# Refining a helical minibinder against an ImmA/IrrE peptidase

The binder covers a stretch of β-strands, the loops beside them and the edge of a helix on its target, an ImmA/IrrE family metallo-endopeptidase from Bacillales. It has 73 residues and meets this surface with two helices. All structures and outcomes here are computed rather than measured, with each effect read from how the predicted interfaces score against one another.

Target sequence: MKEWILIFTRDSIKEEVNAIIDHYQTNDVYKLCNRFCIKIQASDLGQAKGILQYCYAQPLIHINPRVKNKNFCIAYMLGHFFFNFNPDQSVLFIKMNNPETIVFATELVLTDEILFSQLSKISTISLKEIASFFNLPIQAIKIKLDGISNNRIIFSCI

Starting binder: NILEEAIEAAHEIYLALIRILYEIDDKLDKMDEDDDADDDEKKIYEKLKKIVMDEANFVNDIINKLFEIVESQ

The two are predicted to dock like this:
Amino acid sequence: MKEWILIFTRDSIKEEVNAIIDHYQTNDVYKLCNRFCIKIQASDLGQAKGILQYCYAQPLIHINPRVKNKNFCIAYMLGHFFFNFNPDQSVLFIKMNNPETIVFATELVLTDEILFSQLSKISTISLKEIASFFNLPIQAIKIKLDGISNNRIIFSCI
Amino acid sequence: NILEEAIEAAHEIYLALIRILYEIDDKLDKMDEDDDADDDEKKIYEKLKKIVMDEANFVNDIINKLFEIVESQ
């Protein structure tokens, strides 16, 4: 079995997310799920945050009602929906195993416009505080800031 | 009515399998972080993970078949 060579770069994923946002005129994960005919349902998942299930001839996102960052969890599962041609795979969010999907979810929830609108505030606080401010995992913040600051000026200039 | 109850029961089984799958995966993660982890125990949990994933997929297929029967009525 040959290895899946993933050609998705951060820039190519960001371009796809921006195209989705431009076409549907929203980054609201609930509106996007409605446009893609994806149901969202609260389910008792124990410690798991969410899963994507293909049943009833359409996708179903189960979200744990105790999860704090629901938008990121739903965005993550939308990333698997978008990048996965085999839809019978369930995805557990807690593992954060697919770095391309993390990039997708991050770019969808935290657009450049949103980030730059808060630039003066986030330039004065730690990465952990930025993650708390946007209600995102710290890994997502690291990925976002690395993707914007290929020119490290933003990160070092505060 | 009975078919709708069967669908609900199958969904509860599916969700239970997902909760078990998470616990197995969490155990495997802890073994990967532990330098003293038993390689034979890890292989057992990897096999169990596959079994639980296969059972969840099987139950999901049953849910889809039951839904098709309901829709044909």

On binder helix 1, H11, Y14, L15 and I18 face target S43, I51, Q53 and H62. R19 and Y22 follow the target loop from D44 to A48, while D25 and D29 pair with target K95. On helix 2, N60, N64 and F67 line target residues Q53 to Y56. This binder is the first lead. Below, residues belong to the binder unless labelled as the target's.

## 1. Y14A and N60Y

Together, Y14A and N60Y are predicted to weaken binding greatly. In the current lead, Y14 rests against target I51 and Q53, while N60 hydrogen-bonds to target Q53 and the backbone of target Y54. The new design has no reliable pose, but losing both a packing ring and a hydrogen-bonding amide is a plausible cause.

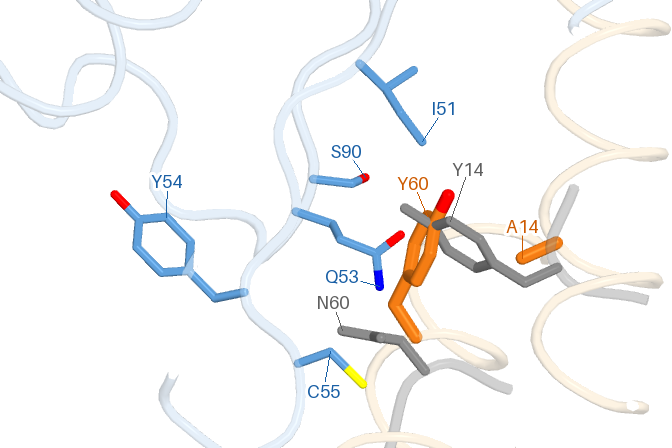
Y14A and N60Y near target I51, Q53 and Y54, with old side chains gray, new ones orange and target residues blue. Each close-up shows one of several predicted models, with close polar atoms joined by dashes; the text counts only contacts that most of the models share.

## 2. I63S and F67V

The design with I63S and F67V is far inferior by the score. I63 only grazes target Q53, whereas F67 lies against target Y56. Both changes remove nonpolar surface from helix 2, which may be why no dependable complex emerges.

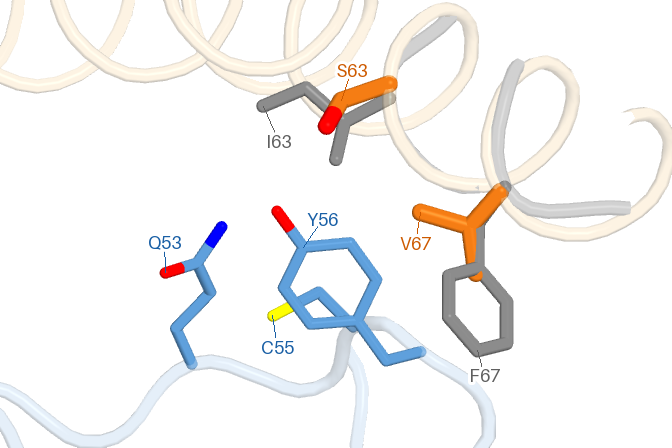
I63S and F67V, overlaid on the earlier pose, beside target Q53, C55 and Y56.

## 3. I7W and Y14T

Predicted binding weakens sharply with I7W and Y14T, and the binder's placement becomes uncertain. I7 has no lasting target contact. Suspicion therefore falls on threonine, probably too short to replace the ring against target I51 and Q53, although the tryptophan could also interfere.

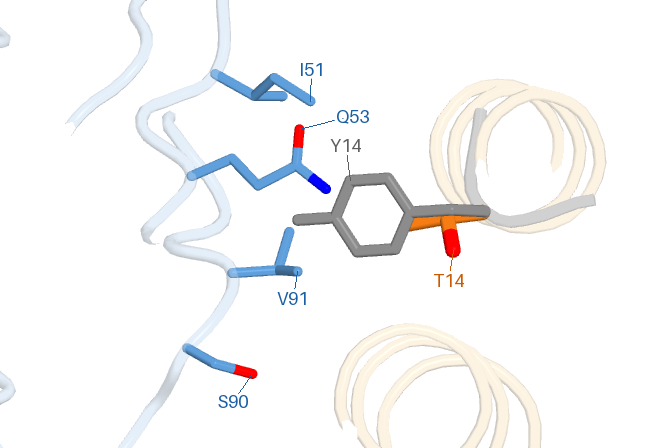
Y14T with target I51, Q53, S90 and V91.

## 4. H11Q and Y14F

H11Q with Y14F is superior by the score. Glutamine preserves the hydrogen bond to target Q53. Phenylalanine keeps the packing against target I51 and Q53 and adds target L92, so a ring without a hydroxyl may suit this largely nonpolar patch. Elsewhere, R19 gains packing against target D44, and D26 forms a salt bridge with target K95. Both changes are carried forward.

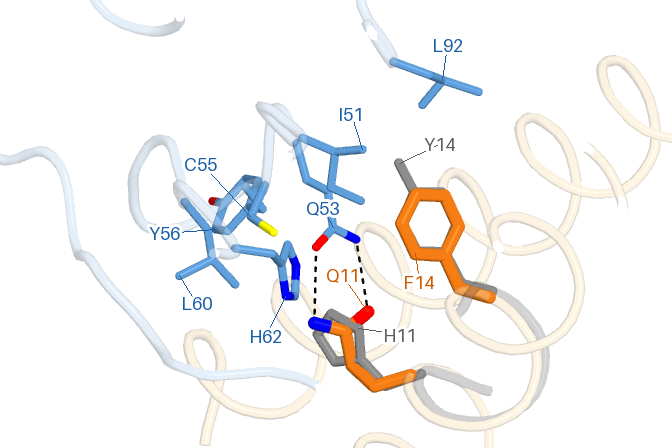
H11Q and Y14F among target I51, Q53, H62 and L92.

## 5. L15F and I18Y

Combining L15F and I18Y is predicted to weaken binding severely. In the current lead, L15 sits against target S43 and H62, and I18 against target I51 and L92. Aromatic rings may overcrowd these sites, though there is no trustworthy pose to show it.

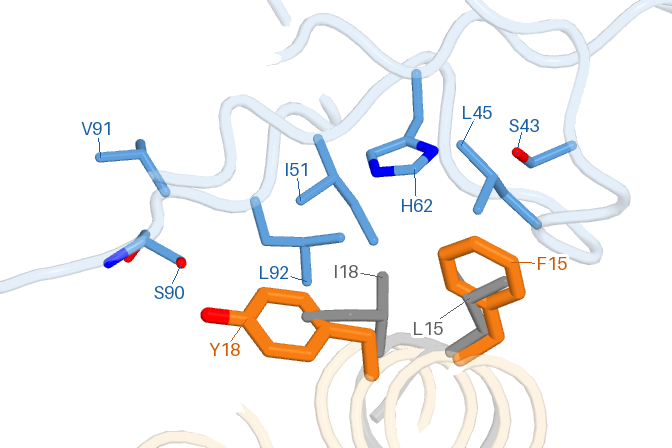
L15F and I18Y near target S43, I51, H62 and L92.

## 6. D25Y and N60Q

D25Y and N60Q are predicted to strengthen binding. Position 25 trades its salt bridge with target K95 and its contact with target I94 for packing against that lysine. Q60 keeps the hydrogen bonds to target Q53 and Y54, and its longer side chain also leans on target Q53, a possible source of the gain. Although F14 loses touch with target I51, this design becomes the current lead.

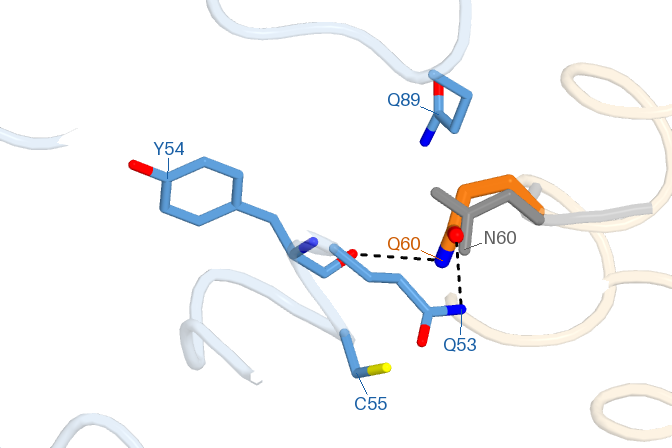
N60Q beside target Q53, Y54 and C55.

## 7. L21A and Y25F

L21A with Y25F leaves the score about level. Position 21 merely brushes the target before and after. F25 touches target I94 as well as K95, and I63 picks up target C55, but the added contacts bring no net benefit. The current lead stays.

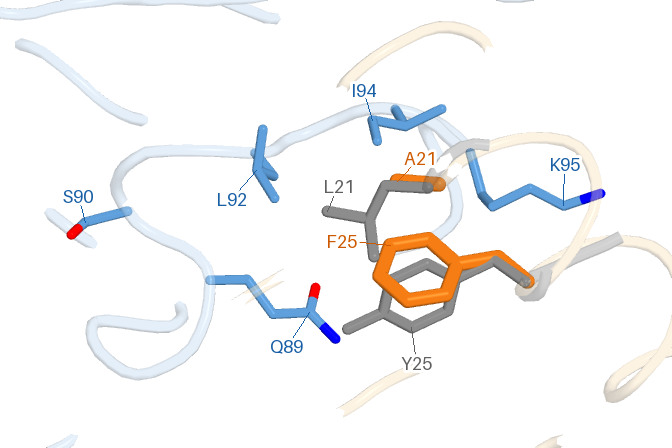
L21A and Y25F near target L92, I94 and K95.

## 8. I18V and Y25A

Predicted binding is essentially unchanged by I18V and Y25A, so neither is kept. Valine still reaches target I51, and alanine lies against target F93 and K95. The ring at position 25 appears dispensable, which hints, without proving it, that N60Q matters more in design 6.

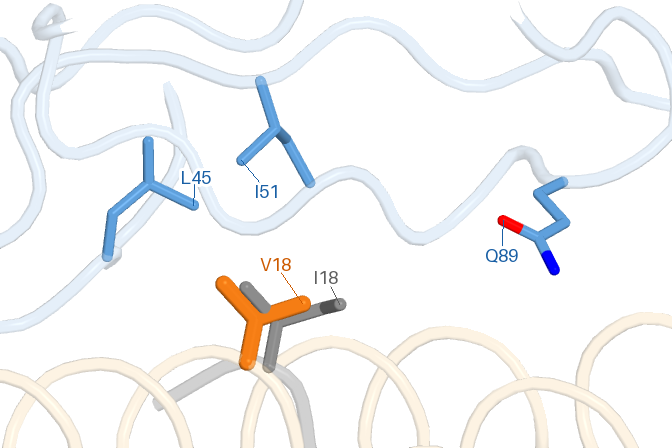
I18V with target L45, I51 and Q89.

## 9. Y22N, D26N and N57S

The combination of Y22N, D26N and N57S is inferior by the score. Y22 spans target Q47, A48, I94 and K95, whereas asparagine retains only target A48. N26 replaces the salt bridge to target K95 with a hydrogen bond. Either loss could matter, while position 57 makes no steady contact in either form.

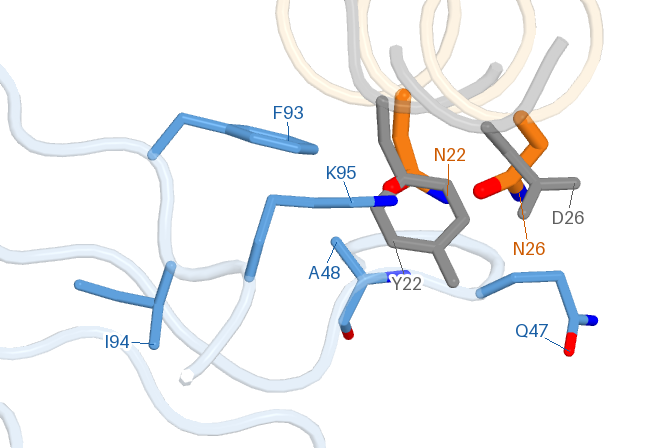
Y22N and D26N among target Q47, A48, I94 and K95.

## 10. L15S and F67W

With L15S and F67W, binding is predicted to weaken greatly. Serine gives up target S43 and H62 and only skims target D44, with which R19 loses a salt bridge. W67 keeps target Y56 but drops target C55. New packing by F14 on target I51 and by I18 on target I94 evidently does not compensate.

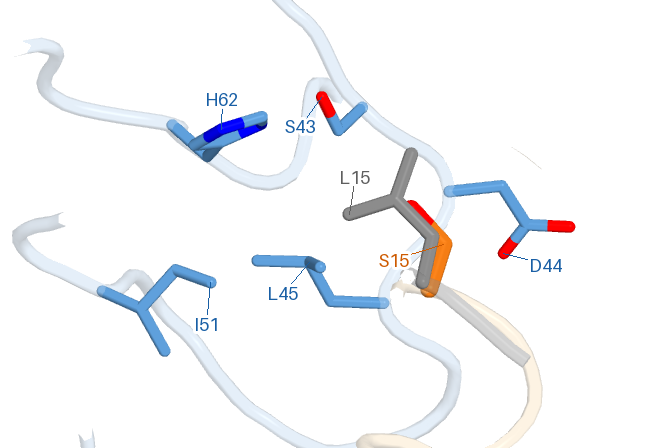
L15S near target S43, D44 and H62.

## 11. L15M, Y22L and E23Q

L15M, Y22L and E23Q give a design that is far inferior by the score. Methionine holds target H62 but not S43. L22 contacts target L45, A48 and L92, missing target Q47, I94 and K95, and position 23 loses a marginal contact. R19 also lets go of its packing on target D44 and L45 and its salt bridge, suggesting a loosened grip on the whole loop.

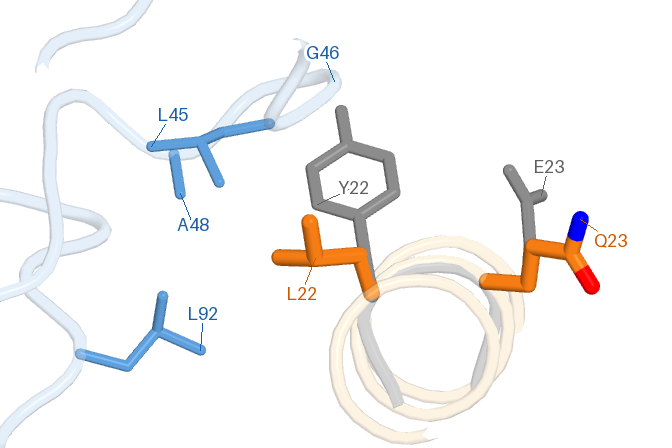
Y22L and E23Q near target L45, A48 and L92, with the old binder overlaid on the new pose.

## 12. F14T and Q60V

Much weaker binding is predicted for F14T with Q60V, and no convincing pose is found. Both original residues contact target Q53. Threonine lacks the ring, and a valine side chain cannot hydrogen-bond, so this target glutamine probably loses support from both helices at once.

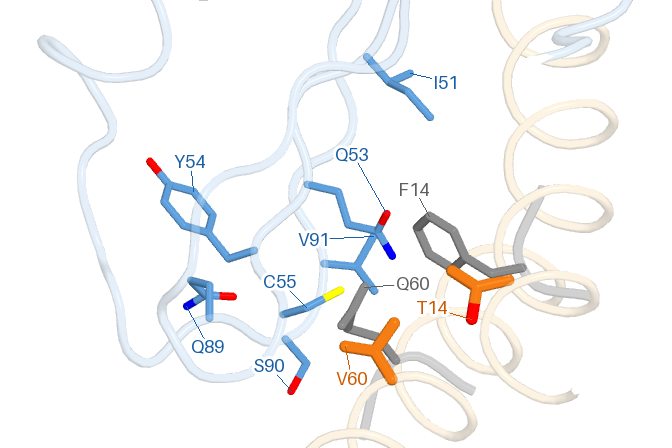
F14T and Q60V around target I51, Q53 and Y54.

## 13. I2L, Y22W and A56K

The design carrying I2L, Y22W and A56K is superior by the score. Positions 2 and 56 have no steady target contact before or after. W22 meets the same target residues as tyrosine (Q47, A48, I94 and K95), and its broader ring may cover them better, though its effect is not isolated. F14 regains target I51 and I63 gains target C55, while F67 loses target Y56. All three changes pass into the current lead.

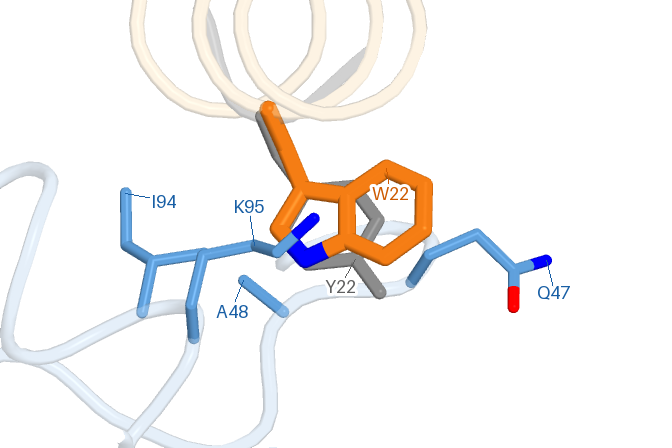
Y22W with target Q47, A48, I94 and K95.

## 14. K56H and E71K

K56H and E71K make little difference to the score. H56 reaches target V91, and Y25 gains contact with target K95. K71 stays against target Y56 but lacks glutamate's hydrogen bond to target Q58, and Q60 loses its packing on target Q53. Gains and losses may cancel, and neither change is kept.

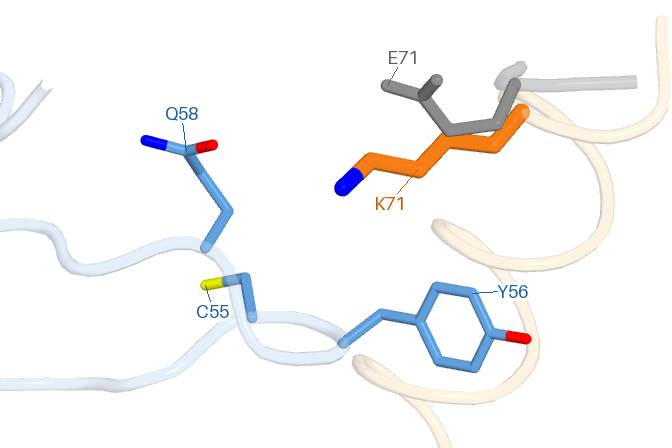
E71K beside target C55, Y56 and Q58.

## 15. R19Y, F67W and E68R

By the score, R19Y with F67W and E68R is far inferior. In the current lead, R19 runs along target D44, L45 and G46, bonding to both the backbone and the carboxylate of that aspartate. F67 touches target C55, and E68 touches target Y56. Tyrosine cannot supply the salt bridge, but the pose is unreliable and any of the changes could contribute.

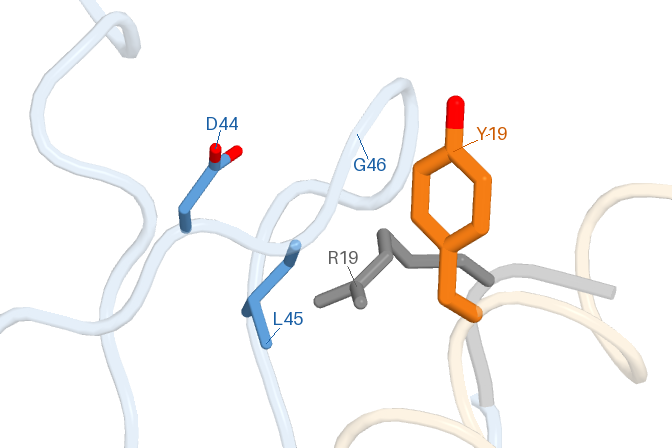
R19Y at target D44, L45 and G46.

## 16. Q11R, R19E and F67Y

Q11R, R19E and F67Y are predicted to weaken binding drastically, leaving no credible pose. Glutamate at 19 would be expected to repel target D44. Arginine at 11 may also disturb the hydrogen bond to target Q53, and tyrosine at 67 adds a hydroxyl near target C55.

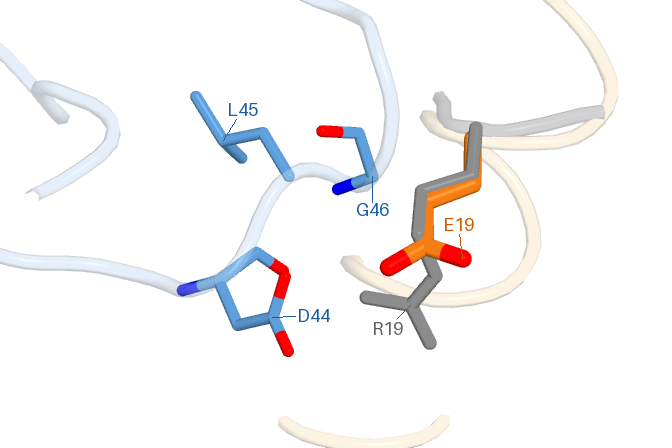
R19E at target D44, L45 and G46.

## What the target wants from a binder

Design 13 is the best overall and is far superior to the start by the score, with a confidently predicted interface. It carries I2L, H11Q, Y14F, Y22W, D25Y, A56K and N60Q.

Final binder: NLLEEAIEAAQEIFLALIRILWEIYDKLDKMDEDDDADDDEKKIYEKLKKIVMDEKNFVQDIINKLFEIVESQ

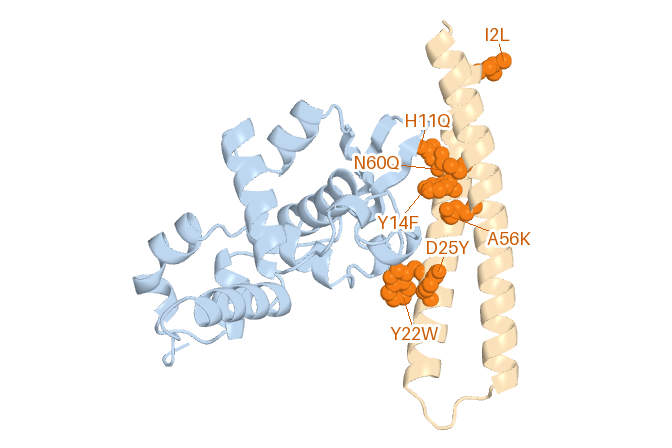
The whole final complex, with the target pale blue, the binder pale orange and side chains that differ from the start as orange spheres.

Because every design combines changes, preferences at single positions are inferences. Along the target's strands, the predictions favor glutamines at 11 and 60 to hydrogen-bond with target Q53, and an aromatic ring at 14 beside them. They also favor leucine at 15 against target S43 and H62, and a branched aliphatic residue at 18 against target I51.

Toward the target's loop and helix, they favor arginine at 19 for target D44 and a large aromatic at 22, with acidic residues at 26 and 29 pairing with target K95. On helix 2, nonpolar I63 and F67 cover target C55, while N64, E68 and E71 meet target Y56.

Positions 21, 25 and 56 appear tolerant. The predictions argue against shrinking 14 or 22, putting a ring at 18, removing the amide at 60, or replacing L15, R19 or F67.